# Designing a minibinder against a DUF4240 protein

The target is a DUF4240 domain-containing protein from Bacillota.

Target sequence: MGAFSIDAENFEWINGSKDDQEDLCLHGKAIAYIGNVKLEYNATVSATALYLLKTLTENHIINTDNQMLPCCGFFYIPNEELNNVVISGCPNGIDWSVIHDGDKVILELEDGTKESVAIEDYRKVVYNFADKVEAFYNSCSPKVLPKEDFDRNGYLAFWNEWHRRRQENSVRLT

Starting binder: PKHKFKLSYDESLELALNAVYEAFGDEEIVEEAEEKFEEKFKGKEPTYDETYKFVKWFIEEIKKR

Modelled complex:
């Protein structure tokens, strides 16, 4: 493994089932390595995947909003265009910083431990994780979309943002 | 129900106000949400589902204005 790896196992919906058409957020045991540090947490891995996809082009600073391995997704808040989503949840989870530095990202833990990862290697790790999570969704019965607009739009924006970022070649030009 | 852990009153309030702030970015609206939350839940331990329904109701009410 390189300086960063992440995987998940024991995928389940919140009630412990392997298939649930009404539960939109996937849980699992996430296991990340940043250098030699092992981080594991029973997380909302669907949220982790989206947060990692965001970090392909944006910085994330530890403890400023979303946890990288969050306990829960409380609320999906879509934008008007339905192409971005904020997942607001409880403050429980495990977090780290992802800071872009030219053609690298710097992963920094709470204790100040830093690992440098080439952006191309980082992208492969992020894509592999996101693809694994999406493959599990695709292996399940199709979801029943929420009837209420707010809930439905949040879920749609989640996937719109996910797929947009998954298809980006994420070299920032500024 | 997306949350496995029981939340305290203060944790539920924090989650609600953070969600309202993320939705509107307006301190006066967040202050109104706090007042409404306290009216509904003061002296109680709202469940995760009750907190979620409050936030959704409040956000939808503000958008009607």
């Amino acid at each position: 493994m390189g300086a960063f790896s992440i995987d998940a196992e024991n995928f389940e919906w919140i009630n412990g089932s392997k298939d649930d058409q009404e539960d939109l957020c996937l849980h699992g045991k996430a296991i990340a390595y940043i250098g030699n540090v092992k981080l594991e947490y029973n997380a909302t891995v669907s949220a982790t995947a989206l947060y990692l996809l965001k970090t392909l082009t944006e910085n994330h600073i530890i403890n400023t909003d979303n946890q990288m391995l969050p306990c829960c997704g409380f609320f999906y808040i879509p934008n008007e265009e339905l192409n971005n989503v904020v997942i607001s949840g409880c403050p429980n989870g495990i977090d780290w910083s992802v800071i872009h530095d030219g053609d690298k990202v710097i992963l920094e833990l709470e204790d100040g431990t830093k690992e440098s990862v080439a952006i191309e290697d980082y992208r492969k790790v992020v894509y592999n994780f996101a693809d694994k999570v999406e493959a599990f969704y695709n292996s399940c019965s199709p979801k029943v979309l929420p009837k209420e607009d707010f809930d439905r739009n949040g879920y749609l924006a989640f996937w719109n943002e996910w797929h947009r970022r998954r298809q980006e070649n994420s070299v920032r030009l500024t | 129900p997306k949350h496995k852990f029981k939340l305290s009153y203060d944790e539920s309030l924090e989650l609600a106000l953070n969600a309202v702030y993320e939705a509107f970015g307006d301190e006066e609206i967040v202050e109104e949400a706090e007042e409404k939350f306290e009216e509904k839940f003061k002296g109680k331990e709202p469940t995760y589902d009750e907190t979620y329904k409050f936030v959704k109701w409040f956000i939808e009410e503000i958008k009607k204005r």

Every structure and outcome here is a computed prediction, and none has been tested at the bench.

## Step 1: Leu15 to Ala

Would Leu15 to Ala disrupt binding?

Prediction: No, it enhances binding. In helix 1, Leu15 rests against the target's Gly89 and Cys90, which alanine only grazes. The binder shifts, bringing its Leu7, Glu14 and Ala19 against target Cys90, Pro91 and Phe75, respectively. The smaller side chain may let the helix settle closer. This design becomes the parent sequence.

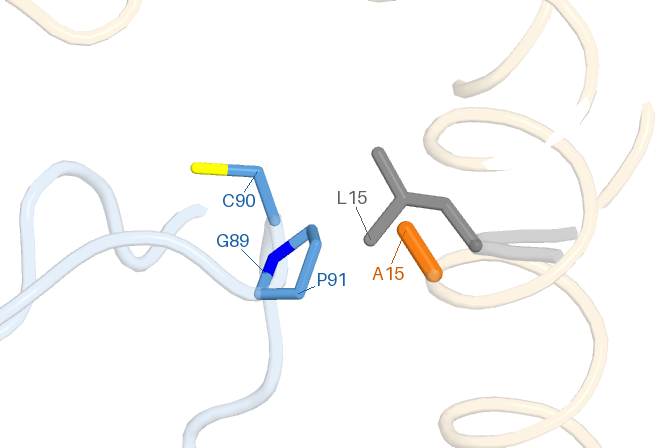
Leu15 to Ala near target Gly89, Cys90 and Pro91, with the old side chain gray, the new one orange and target residues blue. Each close-up shows one of several predicted models, with close polar atoms joined by dashes; the text goes by what most predictions agree on, which may be fewer bonds.

## Step 2: Glu22 to Ser

Suppose we swap Glu22 to Ser. Is that an upgrade?

Prediction: No, more of a wash. Both side chains reach from helix 1 to the target's Val86, so that contact apparently needs no negative charge. The parent stays.

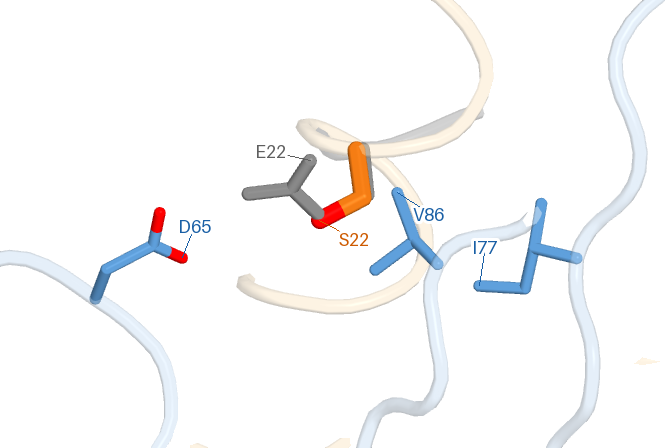
Glu22 to Ser near target Asp65, Ile77 and Val86.

## Step 3: Glu22 to Lys

Were the binder to carry Glu22 to Lys, how would it fare?

Prediction: Likely on par with the parent sequence. Lysine keeps the target's Val86, adding a salt bridge to Asp65 and a hydrogen bond to Asn66. The cost of shedding water may offset these bonds. We keep Glu22.

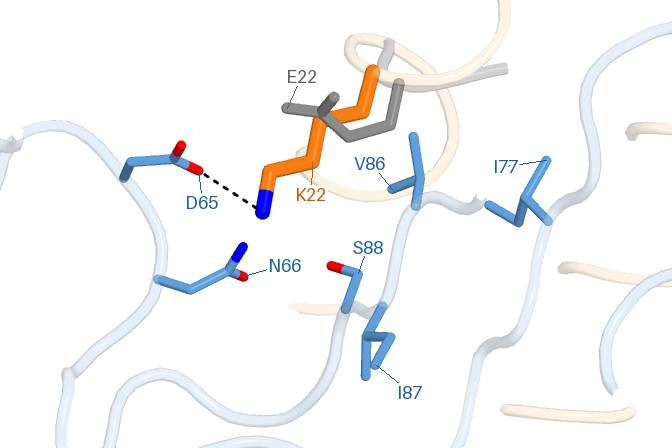
Glu22 to Lys near target Asp65, Asn66 and Val86.

## Step 4: Leu7 to Val, Glu14 to Ile, Tyr52 to Trp, Lys56 to Phe

Would ordering these mutations give us a better binder?

Prediction: No, a far worse one, with no reliable placement on the target. In the parent, helix 3's Tyr52 hydrogen-bonds to target Asp151, while Lys56 forms salt bridges with Glu148 and Asp151. Phenylalanine cannot pair with those acids, a plausible but unisolated cause. We discard the set.

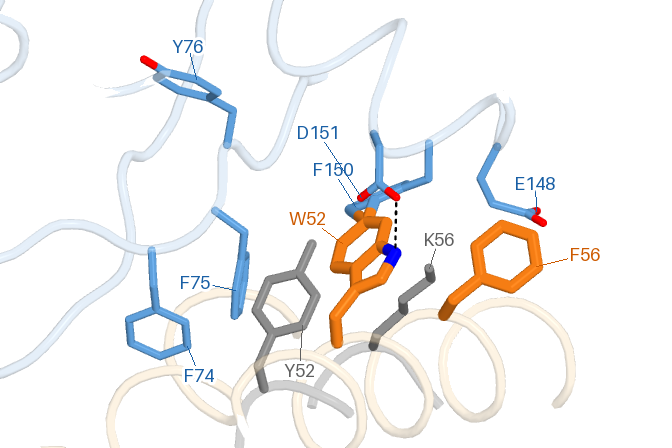
Tyr52 to Trp and Lys56 to Phe near target Phe75, Glu148 and Asp151.

## Step 5: Leu7 to Lys, Val55 to Ile

Would Leu7 to Lys with Val55 to Ile disrupt binding?

Prediction: Yes, severely, leaving no convincing complex. The parent's Leu7, in the N-terminal loop, touches target Cys90, and Val55 meets Phe75. A charge at the first nonpolar contact or crowding at the second could be responsible. Neither mutation stays.

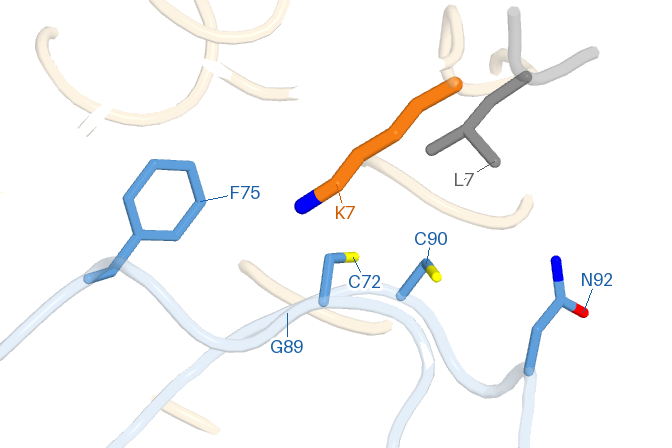
Leu7 to Lys near target Cys72, Cys90 and Asn92.

## Step 6: Glu22 to His, Tyr48 to Asn

Suppose we swap Glu22 to His and Tyr48 to Asn. Is that an upgrade?

Prediction: Yes, an upgrade. Histidine retains the target's Val86, adds Ile77 and hydrogen-bonds to Asp65, so its polar ring seems suited to this mixed surface. In helix 3, Asn48 gives up most of tyrosine's contact with target Phe74. Either mutation could drive the gain, and both enter the parent sequence.

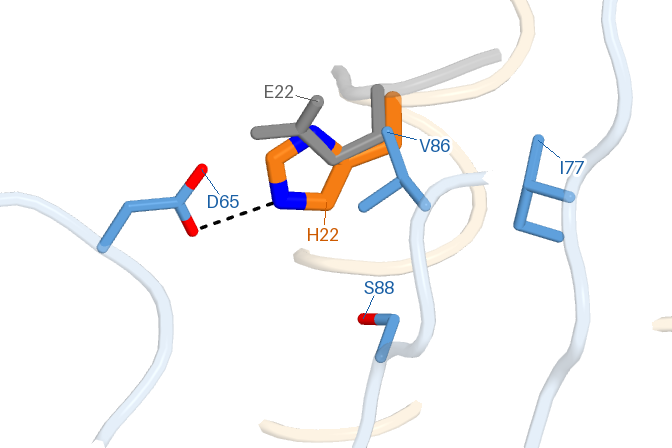
Glu22 to His near target Asp65, Ile77 and Val86.

## Step 7: His22 to Tyr, Tyr52 to Phe, Lys56 to Gly, Glu60 to Gln

Were the binder to carry these mutations, how would it fare?

Prediction: Likely far worse than the parent, with no dependable docking. Phe52 and Gly56 lack the groups that bond to target Asp151 and Glu148, and glycine can destabilize a helix. The imidazole that bonds to target Asp65 also goes. With the blame unresolved, the parent stands.

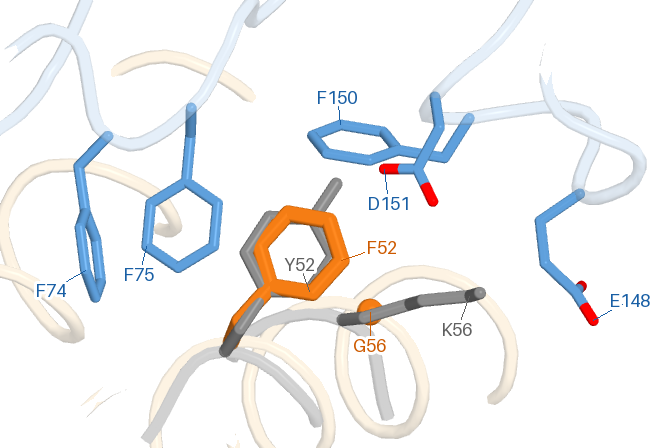
Tyr52 to Phe and Lys56 to Gly near target Glu148, Phe150 and Asp151.

## Step 8: Ala15 to Ile

Would ordering Ala15 to Ile give us a better binder?

Prediction: No, a much worse one. Isoleucine adds the target's Phe75 to alanine's contacts with Gly89 and Cys90, but binder Ala19 loses a backbone hydrogen bond to target Ser88. Branching right beside the backbone may wedge the helix away. Ala15 remains.

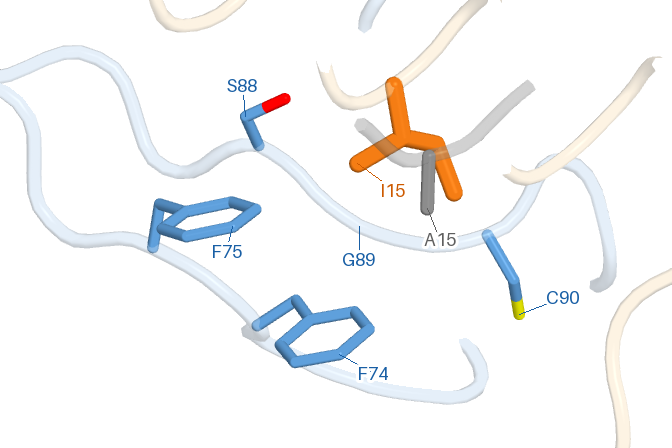
Ala15 to Ile near target Phe75, Gly89 and Cys90.

## Step 9: Lys4 to Pro, Ala15 to Met, Asn18 to Arg, Glu60 to Leu

Would these mutations disrupt binding?

Prediction: No, they enhance it. Met15 reaches the target's Phe74 and Phe75 while keeping Gly89 and Cys90, perhaps because an unbranched chain can bend to fit. Where Asn18 hardly made contact, arginine hydrogen-bonds to target Gln67 and the backbone of Gly89 and Cys90.

Leu60 gives target Phe150 a nonpolar partner in helix 3. In the loop, Pro4 keeps target Ile14 but sacrifices lysine's salt bridge to Glu12. The mutations carry forward together, their individual contributions unknown.

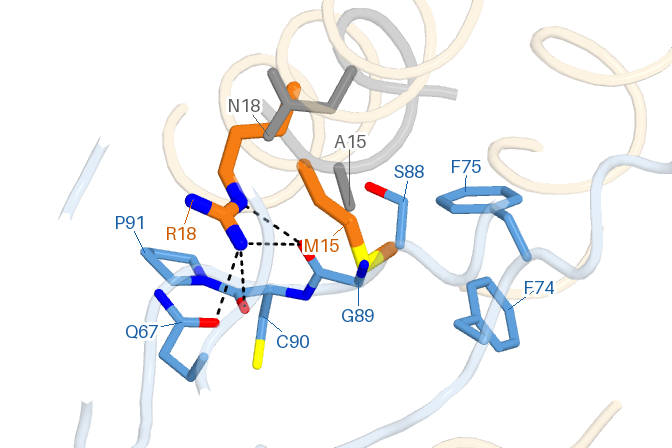
Asn18 to Arg and Ala15 to Met near target Gln67, Phe75, Gly89 and Cys90.

## Step 10: Phe5 to Leu, Arg18 to Trp, Tyr21 to Asn, Leu60 to Glu

Suppose we swap in this set. Is that an upgrade?

Prediction: No, a steep downgrade. Leu5 and Glu60 still meet target Cys71 and Phe150, and Asn21 loses only a faint contact with Thr64. Trp18, however, merely skims the surface that arginine hydrogen-bonded to, making it the leading suspect. The parent stays.

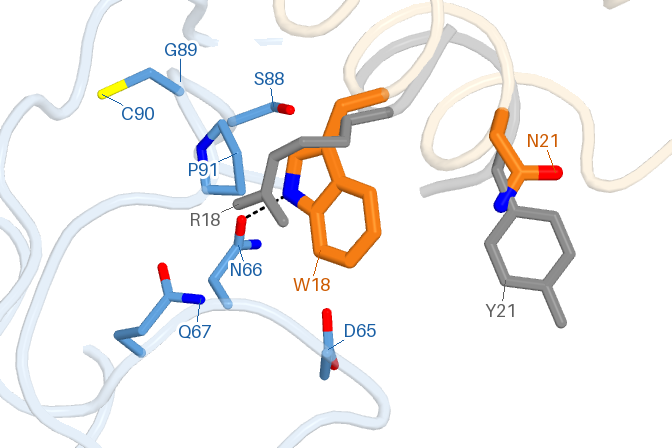
Arg18 to Trp and Tyr21 to Asn near target Gln67, Gly89 and Cys90.

## Step 11: Pro4 to Arg, Tyr52 to Asp

Were the binder to carry Pro4 to Arg and Tyr52 to Asp, how would it fare?

Prediction: Likely worse than the parent. Arg4 gains a hydrogen bond to the backbone of target Cys71, but Asp52 loses the target's Phe74 and Asp151, keeping only Phe75. A short acid is probably a poor match for aromatic rings and another acid. We drop both.

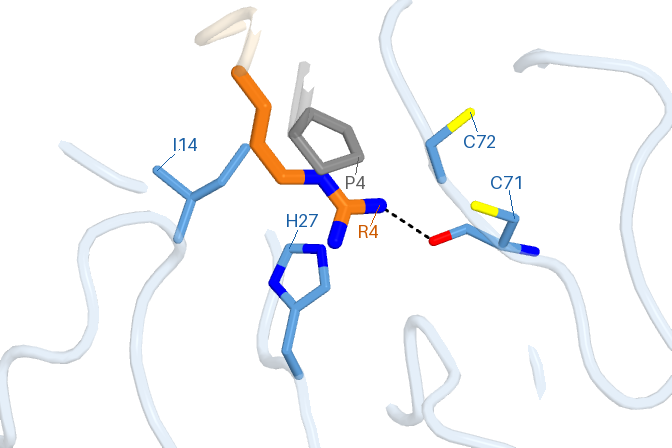
Pro4 to Arg near target Ile14, Cys71 and Cys72.

## Step 12: Glu14 to Leu

Would ordering Glu14 to Leu give us a better binder?

Prediction: No, an equivalent one. Either side chain leans from helix 1 onto the target's Pro91, and extra hydrophobicity seems to add nothing. Glu14 stays.

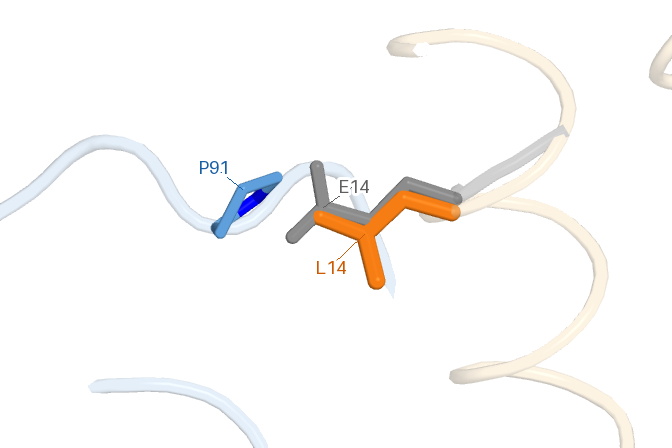
Glu14 to Leu near target Pro91.

## Step 13: Asn48 to Phe, Tyr52 to Trp, Val55 to Ile, Leu60 to Val

Would these helix 3 mutations disrupt binding?

Prediction: Yes, binding weakens. Phe48 gains contact with target Phe74 and Phe75. Trp52 keeps the hydrogen bond to Asp151 but trades Phe74 for Ile77 and Phe150, while Ile55 and Val60 retain their partners. Binder Lys2 loses its salt bridge to target Asp20, so added bulk may be displacing the loop. We keep the parent.

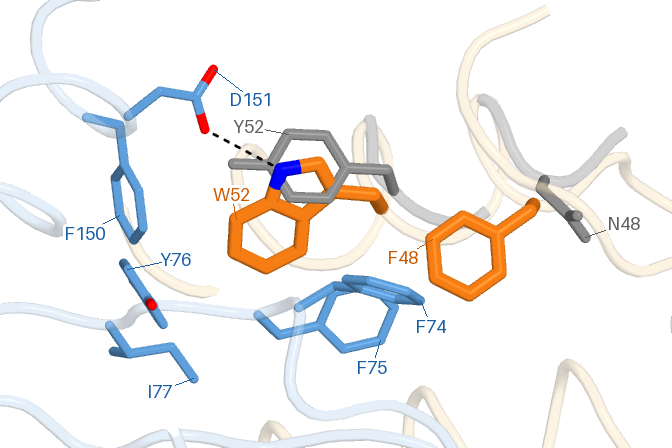
Tyr52 to Trp and Asn48 to Phe near target Phe74, Phe75 and Asp151.

## Step 14: Pro1 to Arg

Suppose we swap Pro1 to Arg. Is that an upgrade?

Prediction: No, about even. Arginine preserves proline's contact with target Phe74 and adds a hydrogen bond to its backbone, which may be worth little at a mobile chain end. Pro1 remains.

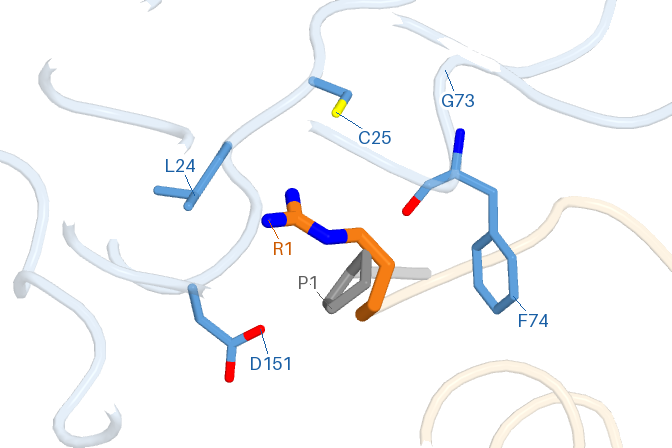
Pro1 to Arg near target Gly73 and Phe74.

## Step 15: Tyr52 to Phe

Were the binder to carry Tyr52 to Phe, how would it fare?

Prediction: Likely far worse than the parent. The ring still meets target Phe74 and Phe75, but without the hydroxyl, the hydrogen bond to Asp151 disappears. Binder Lys2 also lets go of target Asp20 and Asp23. Since only the hydroxyl was removed, its bond probably helps position the whole binder. Tyr52 stays.

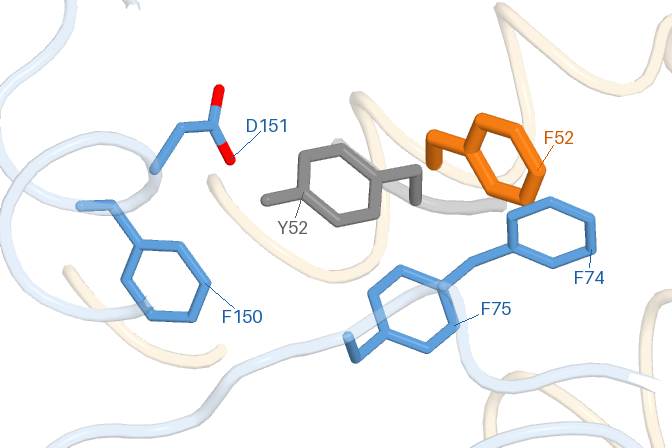
Tyr52 to Phe near target Phe74, Phe75 and Asp151.

## Step 16: Glu28 to Lys

Would ordering Glu28 to Lys give us a better binder?

Prediction: No, a comparable one. This helix 2 position has no lasting contact with the target in either form, which likely explains why reversing its charge matters little. The parent is unchanged.

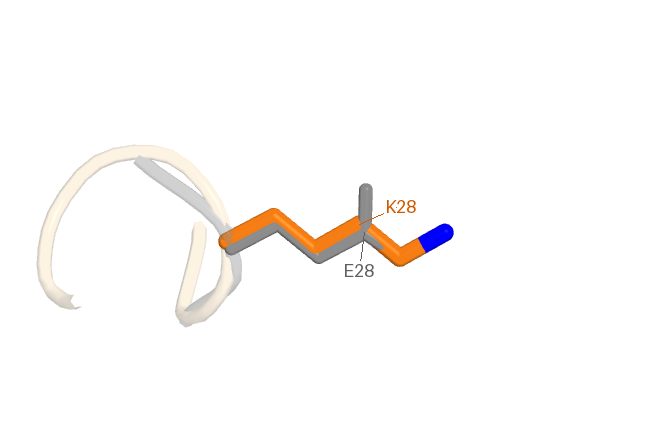
Glu28 to Lys, with no target residue close enough to draw.

## Step 17: Tyr21 to Trp, His22 to Tyr

Would Tyr21 to Trp with His22 to Tyr disrupt binding?

Prediction: Yes, badly. Trp21 finds no stable partner. Tyr22 replaces histidine's hydrogen bond to target Ser88 with one to the Asn66 backbone, and binder Arg18 loses its bonds to target Gln67 and Cys90. The larger rings may push helix 1 out of position. Neither is kept.

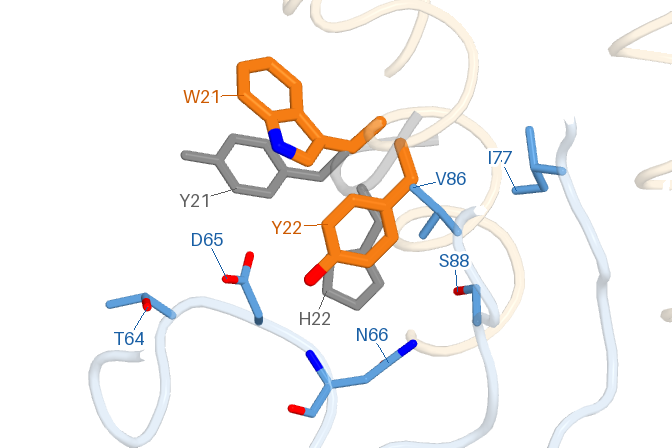
His22 to Tyr and Tyr21 to Trp near target Asp65, Asn66 and Ser88.

## Step 18: Arg18 to Met, Tyr52 to Phe

Suppose we swap Arg18 to Met and Tyr52 to Phe. Is that an upgrade?

Prediction: No, a major downgrade. Methionine cannot reproduce arginine's hydrogen bonds and only brushes target Ser88, Gly89 and Pro91. Phe52 again loses target Asp151. That mutation is very costly alone, so methionine's share is unclear. The parent stands.

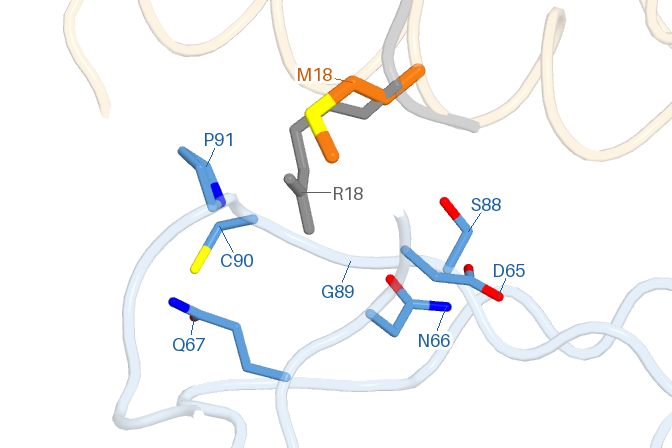
Arg18 to Met near target Gln67, Gly89, Cys90 and Pro91.

## What this target wants from a binder

The best design comes from step 9 and is predicted to bind far better than the start, with a confidently modelled interface. It carries Lys4 to Pro, Leu15 to Met, Asn18 to Arg, Glu22 to His, Tyr48 to Asn and Glu60 to Leu.

Final binder: PKHPFKLSYDESLEMALRAVYHAFGDEEIVEEAEEKFEEKFKGKEPTNDETYKFVKWFILEIKKR

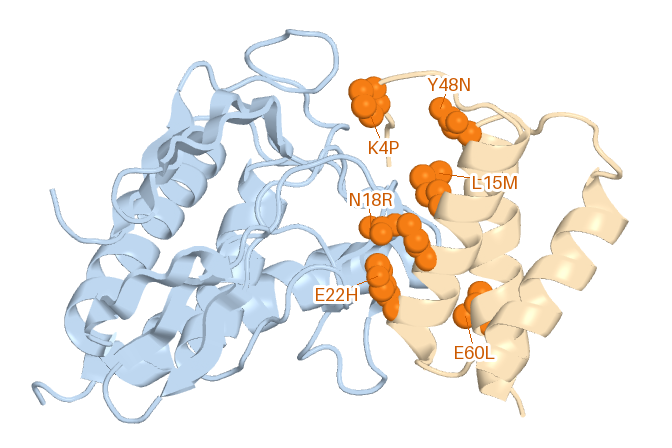
The final complex, with the target pale blue, the binder pale orange and side chains that differ from the start as orange spheres.

In helix 3, the predictions most clearly favor Tyr52, with its ring against target Phe74 and Phe75 and its hydroxyl bonded to Asp151. The best design surrounds it with Lys56, facing the target's Glu148 and Asp151, and nonpolar Val55, Ile59 and Leu60, covering the target's Phe75, Ile77 and Phe150.

In helix 1, they favor a small or flexible, unbranched residue at 15, beside target Gly89 and Cys90. A long hydrogen-bond donor at 18 and histidine at 22 also appear well suited, though both arrived with other mutations. The N-terminal loop adds Lys2, paired with target Asp20, while binder positions 1, 14 and 28 tolerate the swaps tried.

The predictions argue against isoleucine at 15 and phenylalanine at 52. More tentatively, they discourage removing Arg18 or Lys56, putting tyrosine at 22, or crowding helix 3 with larger side chains.